Client: The target is a TrbM/KikA/MpfK family conjugal transfer protein from Pseudomonas: MKFNRVIAGAMLAGLFALPMPSWADDPCEVTLCMWGAFNGVRPSECSSSYKKYFSIIKKKRGKIRWDQTADAREQYLSKCPTAEKDPINKIQSKFGKALG

The starting antibody Fv is: VH: QVQLTESGPGLVAPSQSLSITCTVSGFSLTKDNVHWVRQPPGKGLEWLVVIYKRGNKEYNSALKSRLSISKDNSKSQVFLKMNSLQTDDTAMYYCARGEQDEYWGQGTTLTVSS VL: DIELTQSPATLSVTPGDSVSLSCRASQSIISIFHWYQQKSHESPRLLIKYTSESVSGIPSRFSGSGSGTDFTLSINSVETEDFGMYFCQQTDFKEITFGGGTKLEIK

Predicted structure:
């Protein structure tokens, strides 16, 4: 029997495309992971958080606008209502104008 | 001058509820977070709960079902309630401001006894 | 839940000694780490923040270090006013956990 029966019965995109924002960018998780990176600790569980943080880039005419990039990254981390200002400032001083 | 002052009932019977108030001065509850921490006699510190400047809250997961916290920004007061008290809830109860420069109240003693 | 284990429970020293107090986390997770001092009949006070950062008004003989699961508070040349309880604390932006404490007492 053809394997594609499962696919047909599954027009269940909702089932598999479950908008499972468990990988969705949680500002608190990103802030905690970036705090770890500031202190030299980069567990593999934080890989998606690094990708999210460093993907925040402001460009104009193909050039990165580093001041606006740093501001956007700070605004994103500040969406975590439990994150304190000092950790965010430290993260931004090291990574706010960096690519990794 | 940042100050935090706890006030509470002192003595409460088992199974009743605790209500204690933290009155703050020298800062605004809209600008800083306030924590509650307790210390049983001769023992260590146990964090209970925080109410953040924006009004969101986080609880010690082991105690969450018995705790509630609220505040009145205009009265500069934070209110802690704890239900179903038992004798091992006997402790000194502190409120503290947590952000950049941390300040603690002097604490108020709660004794849970028949 | 993360558990913080402080050792030793009691540390007896002579003024002038240099000492280290240990705090071990039950899991190697990222967290924010602080140290507190509590003298008899006083409220706790913040001693070291963010693992190793100095706090205004705290003598420079206090320093902190560590990462992962192992954290250390060091007191270089203990003074008589340093005797009391020391607590470590961690947070992951959601919960806060204290260690059981180390009592620093005169030998």
């Amino acid at each position: 029997m053809k394997f594609n029966r499962v696919i047909a019965g599954a027009m269940l995109a909702g089932l598999f495309a479950l908008p499972m924002p468990s990988w969705a960018d949680d500002p608190c998780e990103v802030t905690l992971c970036m705090w770890g990176a500031f202190n030299g600790v980069r567990p593999s569980e934080c890989s998606s958080s690094y990708k999210k943080y460093f993907s925040i880039i402001k460009k104009k005419r193909g050039k990165i606008r580093w001041d606006q990039t740093a501001d956007a990254r700070e605004q994103y981390l500040s969406k975590c209502p439990t994150a304190e200002k000092d950790p965010i400032n430290k993260i931004q001083s090291k990574f706010g104008k960096a690519l990794g | 001058q940042v100050q935090l002052t706890e006030s509470g009932p002192g003595l409460v019977a088992p199974s009743q509820s605790l209500s204690i108030t933290c009155t703050v001065s020298g800062f605004s509850l809209t600008k800083d977070n306030v924590h509650w921490v307790r210390q049983p006699p001769g023992k260590g510190l146990e964090w209970l709960v925080v109410i953040y400047k924006r009004g969101n809250k986080e609880y010690n997961s082991a105690l969450k079902s018995r705790l509630s916290i609220s505040k009145d920004n205009s009265k500069s007061q934070v209110f802690l309630k704890m239900n179903s008290l038992q004798t091992d809830d006997t402790a000194m109860y502190y409120c503290a401001r947590g952000e950049q420069d941390e300040y603690w109240g002097q604490g108020t003693t709660l004794t849970v006894s028949s | 839940d993360i558990e913080l284990t402080q050792s030793p429970a009691t540390l007896s020293v002579t003024p002038g000694d240099s000492v280290s107090l240990s705090c071990r986390a039950s899991q190697s997770i990222i967290s924010i780490f602080h140290w507190y001092q509590q003298k008899s009949h006083e409220s706790p006070r913040l001693l070291i923040k963010y693992t190793s950062e100095s706090v205004s008004g705290i003598p420079s003989r206090f320093s902190g270090s560590g990462s992962g699961t192992d954290f250390t508070l060091s007191i270089n040349s203990v003074e008589t006013e340093d005797f009391g309880m020391y607590f470590c604390q961690q947070t992951d932006f959601k919960e806060i956990t204290f260690g059981g404490g180390t009592k620093l007492e005169i030998k």

Where do they meet?

Consultant: The site includes helical residues such as Leu32, Trp35, Pro87 and Lys90, and the loop from Cys80 to Glu84. Target residues have no prefix, H: and L: mark the antibody's heavy and light chains, and numbering is sequential along each chain. Every structure and effect here is computed, with no experimental confirmation. Each round is compared with the parent, the best design so far.

Client: The first round is H:D32Y/H:Y52K. H:Asp32 has no steady contact, and H:Tyr52, in CDR-H2, rests on Thr82. How would you characterise the effect?

Consultant: Favourable: predicted binding improves greatly, and this becomes the parent. H:Tyr32 makes no steady contact either, but H:Lys52 packs against Pro81 and hydrogen-bonds to the backbone of Ser78, Cys80 and Ala83. The pose shifts, letting H:Asn33 and H:His35 bond to Glu84. Lysine's amine suits backbone carbonyls, though its share of the gain isn't isolated.

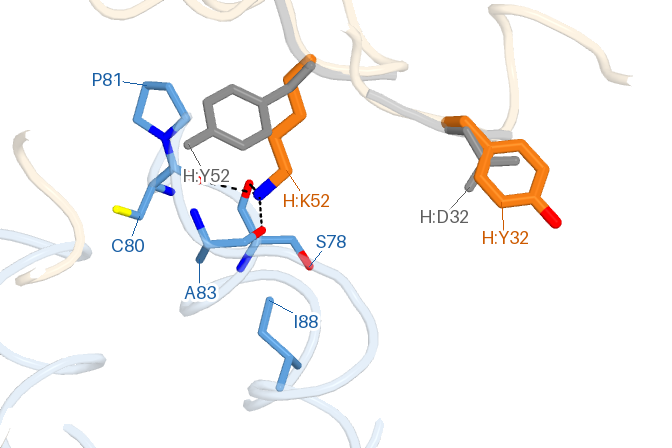
H:D32Y/H:Y52K near Ser78, Cys80, Pro81 and Ala83, with the old binder laid onto the new pose, old side chains gray, new ones orange and target residues blue. Dashes in these pictures mark polar contacts in a single prediction; only those that persist from model to model count as bonds in the text.

Client: H:Arg54 grazes Ser78. In CDR-L1, L:Ile30 contacts Leu32, Gly36 and Val41, L:Ser31 brushes Leu32 and Trp35, and L:Ile32 meets Trp35 and Pro87. H:R54H/L:I30Q/L:S31A/L:I32Q would impair recognition. True?

Consultant: True, predicted recognition is severely impaired, with no reliable pose. Polar glutamines probably suit this greasy patch less well than isoleucines.

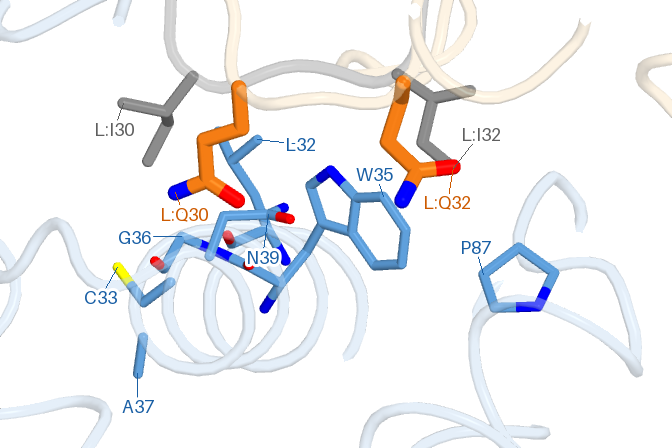
L:I30Q/L:I32Q overlaid on the parent's pose near Leu32, Trp35 and Pro87.

Client: H:Lys57 skims Pro81. L:Phe93, in CDR-L3, packs against Thr31, Leu32, Trp35, Ala83 and Pro87, with a backbone bond to Thr82. With H:K57L/L:F93W, would binding get stronger?

Consultant: No, it is expected to weaken sharply. H:Leu57 finds no steady partner, L:Trp93 loses Trp35, and the shifted pose breaks the heavy chain's bonds to Glu84 and Cys80. The larger ring may fit poorly.

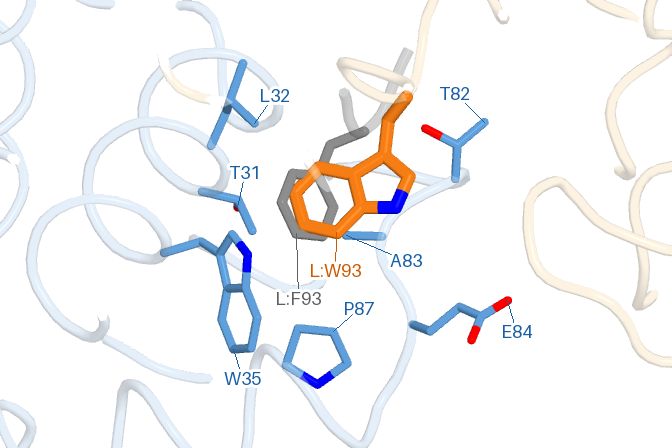
L:F93W among Thr31, Leu32, Trp35 and Thr82.

Client: L:Tyr50, in CDR-L2, lies against Trp35, Asp86, Pro87 and Lys90 and hydrogen-bonds to Asp86. L:Asp92 touches Leu32, while L:Ile32 and L:Phe93 sit as before. Is L:I32K/L:Y50K/L:D92S/L:F93W a gain or a loss?

Consultant: A large predicted loss, without a credible pose. Burying two lysine charges against Trp35 and Pro87 is plausibly costly.

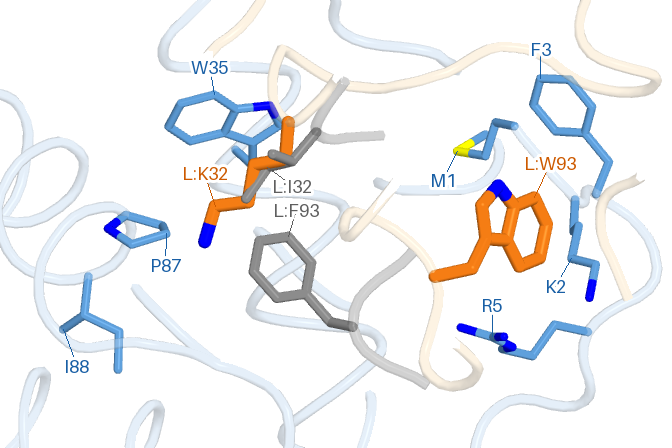
L:I32K/L:F93W overlaid on the parent's pose near Trp35 and Pro87.

Client: H:Lys52 holds its backbone bonds, H:Glu58 rests on Pro81 and Thr82, and L:Tyr50 bonds to Asp86. How would H:K52R/H:E58Y/L:Y50W change the interaction?

Consultant: It is predicted to weaken it greatly, leaving placement uncertain. All three side chains grow, so crowding is possible, and L:Tyr50's hydroxyl is gone.

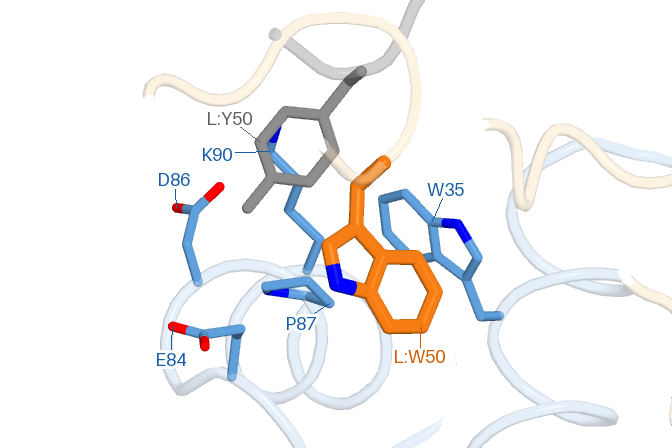
L:Y50W with Trp35, Asp86, Pro87 and Lys90.

Client: H:Glu99, in CDR-H3, bonds to the Lys85 backbone but sits near the like-charged Glu84. L:Asp92 touches Leu32. Is the interaction likely to be reinforced by H:E99K/L:D92W?

Consultant: No, it is badly undermined in the prediction, with no dependable pose. Lysine might complement Glu84, but it would also neighbour Lys85, and tryptophan adds bulk. Either change could be responsible.

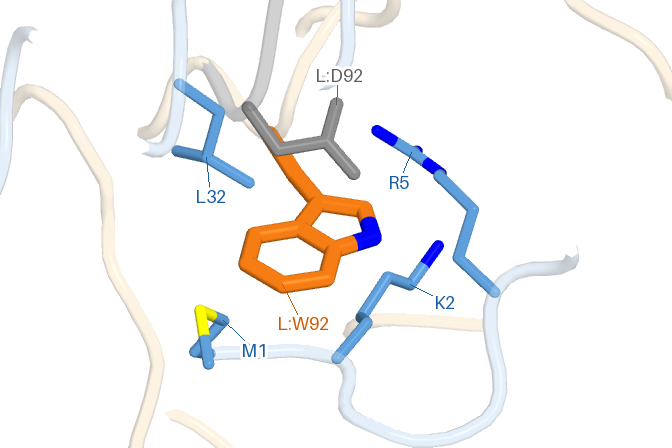
L:D92W overlaid on the parent's pose near Leu32.

Client: H:Val50 contacts Thr82, L:Ser31 brushes Leu32 and Trp35, and L:Phe93 packs against both. Characterise H:V50L/L:S31T/L:F93W.

Consultant: Unfavourable: modelled binding suffers heavily. H:Leu50 and L:Thr31 make only glancing contact. L:Trp93 again loses Trp35, and the same bonds to Glu84 and Cys80 break as with H:K57L/L:F93W, casting suspicion on the shared tryptophan.

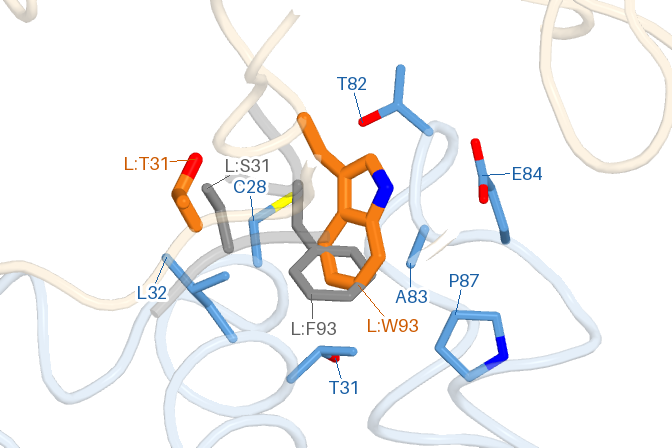
L:S31T/L:F93W with Thr31, Leu32, Thr82 and Ala83.

Client: H:Asn33, in CDR-H1, bonds to Glu84, H:Glu99 sits near that same acid, and L:Ser31 brushes Trp35. H:N33Q/H:E99G/L:S31G would impair recognition. True?

Consultant: Not true; predicted recognition improves, making this the parent. H:Gln33 both bonds to and packs against Glu84, while H:Gly99 and L:Gly31 form backbone hydrogen bonds to Glu84 and Trp35 respectively. Relieved charge repulsion and closer backbone approach may both help.

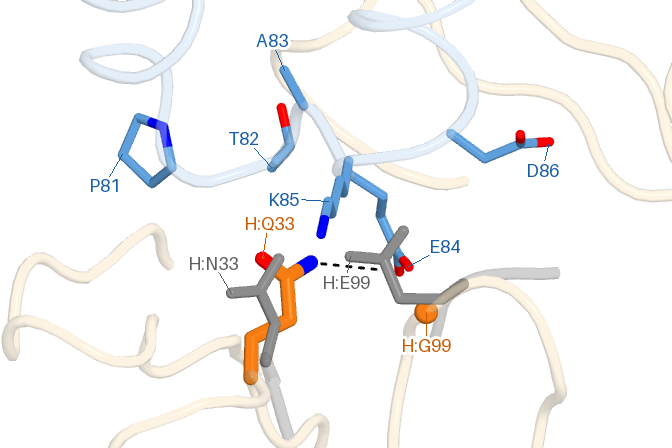
H:N33Q/H:E99G beside Glu84 and Lys85.

Client: H:Val50 now skims Pro81 and Thr82, while L:Ile32 and L:Tyr50 cover Trp35 and Pro87. With H:V50R/L:I32W/L:Y50I, would binding get stronger?

Consultant: No, it is expected to be far weaker, and no convincing pose emerges. Arginine and tryptophan may overfill their spaces, and isoleucine's side chain cannot bond to Asp86.

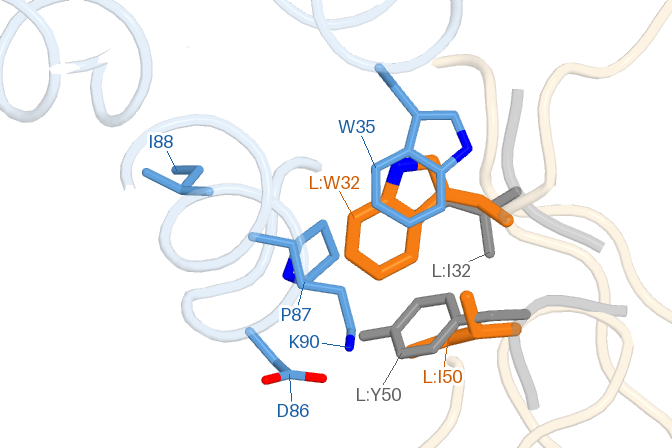
L:I32W/L:Y50I overlaid on the parent's pose near Trp35, Asp86 and Pro87.

Client: H:Lys52 still bonds to the target backbone, H:Asn56 and H:Lys57 graze Pro81, and L:Thr91 has no steady contact. Is H:K52N/H:N56G/H:K57T/L:T91N a gain or a loss?

Consultant: A predicted gain, and the new parent. H:Asn52 keeps only the Pro81 packing, and H:Gly56 and H:Thr57 stay peripheral. However, L:Asn91 bonds to the Thr82 backbone, H:Gln33 switches to the Ala83 backbone, and L:His34 bonds to Glu84, which H:Gly99 releases. This rearranged network apparently makes the lysine dispensable.

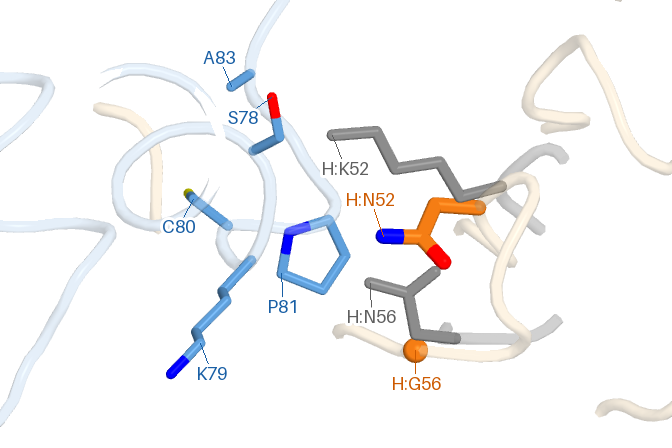
H:K52N/H:N56G near Ser78, Cys80, Pro81 and Ala83.

Client: L:Ile30 contacts Leu32, L:Glu53 forms a salt bridge with Lys90, and L:Phe93 now sits among Cys28, Thr31, Leu32, Trp35, Cys80 and Ala83. How would L:I30S/L:E53W/L:F93Y change the interaction?

Consultant: It is predicted to weaken it greatly. L:Ser30 makes only light contact, L:Trp53 rests on Lys90 without pairing charges, and L:Tyr93 loses Trp35. Any of these could matter.

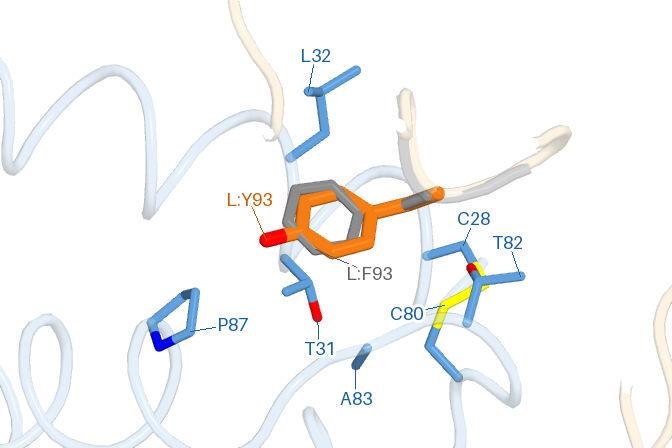
L:F93Y among Cys28, Thr31, Leu32 and Cys80.

Client: H:Gly56 skims Pro81, L:Gly31 bonds to Trp35, and L:Phe93 occupies its pocket. Is the interaction likely to be reinforced by H:G56Y/L:G31N/L:F93S?

Consultant: No, it is predicted to be severely undermined, with no trustworthy pose. Serine probably leaves that largely nonpolar pocket unfilled, and replacing the glycines may add strain.

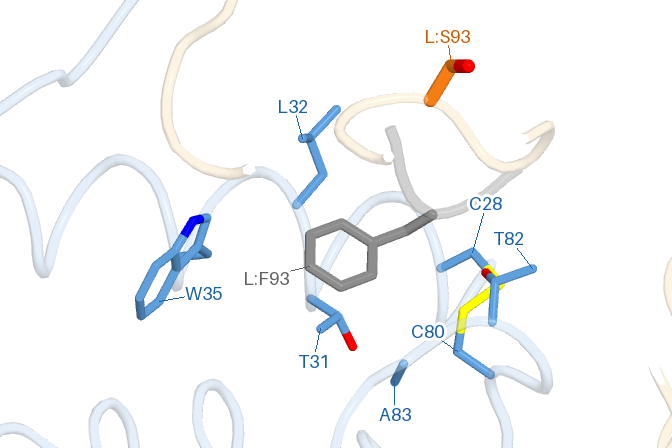
L:F93S overlaid on the parent's pose among Cys28, Leu32, Trp35 and Ala83.

Client: H:Gln33 bonds to the Ala83 backbone, L:Ile30 contacts Leu32, and L:Lys94 pairs with Asp26 and rests on Cys28. Characterise H:Q33K/L:I30L/L:K94R.

Consultant: Neutral: predicted binding is about the same, so the parent stays. H:Lys33 adds a bond to the Pro81 backbone, L:Leu30 also reaches Gly36, Val41 and Pro43, and L:Arg94 keeps the salt bridge. Each seems to preserve its predecessor's role, but the extra contacts bring no clear benefit.

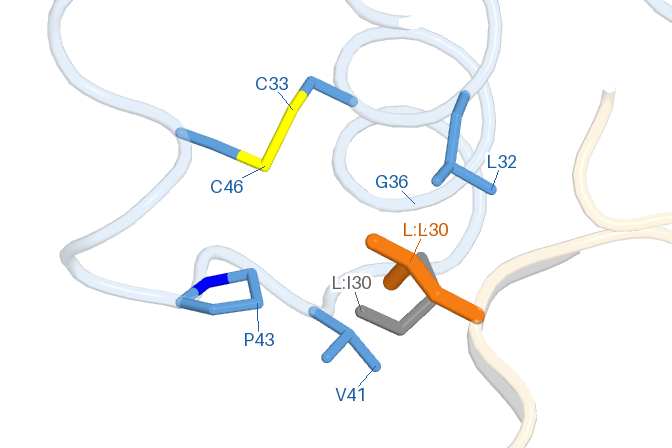
L:I30L with Leu32, Gly36, Val41 and Pro43.

Client: H:Val50 rests on Pro81, L:Tyr50 now hydrogen-bonds to Glu84, and L:Phe93 reaches Trp35. H:V50A/L:Y50F/L:F93Y would impair recognition. True?

Consultant: True, modelled recognition is greatly impaired. H:Ala50 only grazes the loop, L:Phe50 keeps its packing without the Glu84 bond, and L:Tyr93 again loses Trp35. The bonds from L:His34 and L:Asn91 also vanish, suggesting that packing alone is not enough.

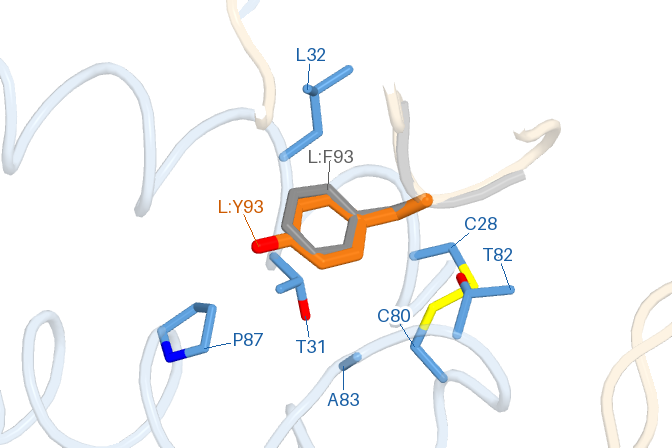
L:F93Y with Cys28, Leu32, Thr82 and Ala83.

Client: H:Thr57 skims Pro81, L:Gly31 bonds to Trp35, L:Ile32 contacts Glu84 and Pro87, and L:Tyr50 bonds to Glu84. With H:T57D/L:G31L/L:I32Y/L:Y50W, would binding get stronger?

Consultant: No, it is expected to weaken drastically, and the pose is unresolved. Three larger side chains probably crowd the surface around Trp35 and Pro87.

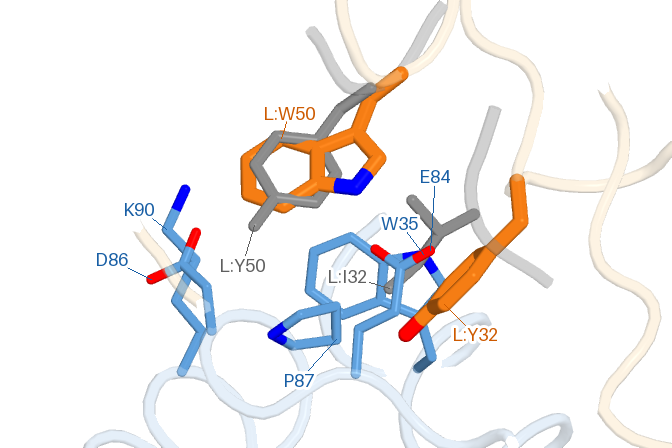
L:I32Y/L:Y50W near Trp35, Glu84 and Pro87.

Client: L:Gly31 bonds to Trp35, L:Tyr50 to Glu84, and L:Asn91 and L:Phe93 to Thr82. Is L:G31I/L:Y50N/L:N91R/L:F93Y a gain or a loss?

Consultant: A large predicted loss. The pose shifts and all those bonds disappear. L:Ile31 packs against Leu32, but the other new residues only brush the target, probably because too many anchors change together.

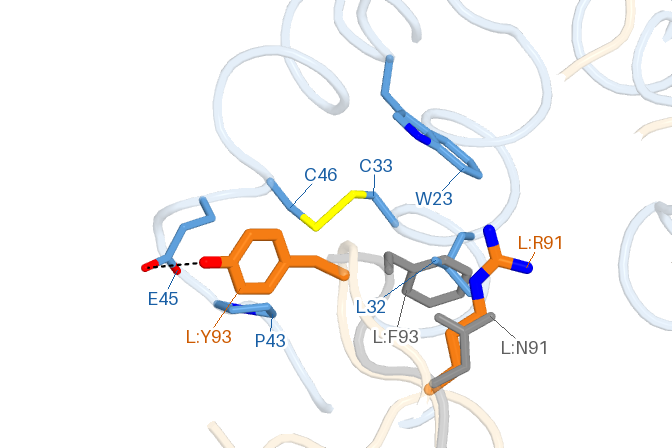
L:N91R/L:F93Y near Leu32 and Pro43, with the old binder laid onto the new pose.

Client: Which design is best overall?

Consultant: The parent from round ten, which carries H:D32Y/H:N33Q/H:Y52N/H:N56G/H:K57T/H:E99G/L:S31G/L:T91N. It is predicted to bind far better than the start, with a confidently modelled interface.

Its sequence is: VH: QVQLTESGPGLVAPSQSLSITCTVSGFSLTKYQVHWVRQPPGKGLEWLVVINKRGGTEYNSALKSRLSISKDNSKSQVFLKMNSLQTDDTAMYYCARGGQDEYWGQGTTLTVSS VL: DIELTQSPATLSVTPGDSVSLSCRASQSIIGIFHWYQQKSHESPRLLIKYTSESVSGIPSRFSGSGSGTDFTLSINSVETEDFGMYFCQQNDFKEITFGGGTKLEIK

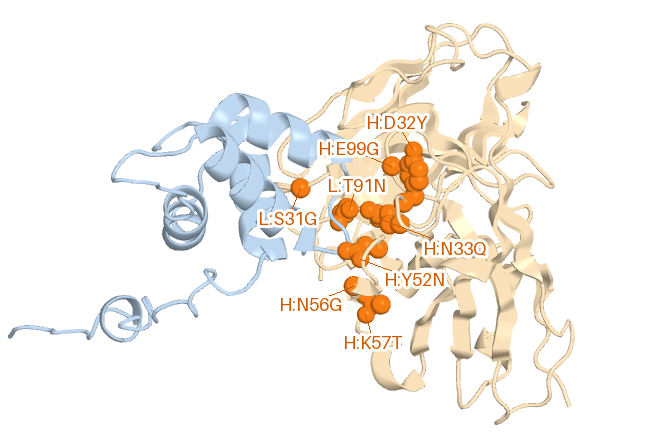
The final complex, target pale blue and binder pale orange, with side chains that differ from the start as orange spheres.

Client: What does this target want from a binder?

Consultant: The predictions favour phenylalanine at L:93 in the pocket by Leu32 and Trp35, aliphatic side chains at L:30 and L:32, and glycine at L:31 for a close backbone approach. The Cys80 to Glu84 loop suits hydrogen-bond donors: L:Tyr50 and L:His34 for Glu84, and H:Gln33 and L:Asn91 for the backbone. H:Val50, H:Asn52 and H:Glu58 cover Pro81, while L:Glu53 and a basic residue at L:94 pair with Lys90 and Asp26.

They disfavour replacing L:Phe93 or L:Tyr50, even with similar rings, putting bulk or charge at L:32, and perhaps keeping an acid at H:99 beside Glu84. Since every round combines changes, these preferences remain inferences.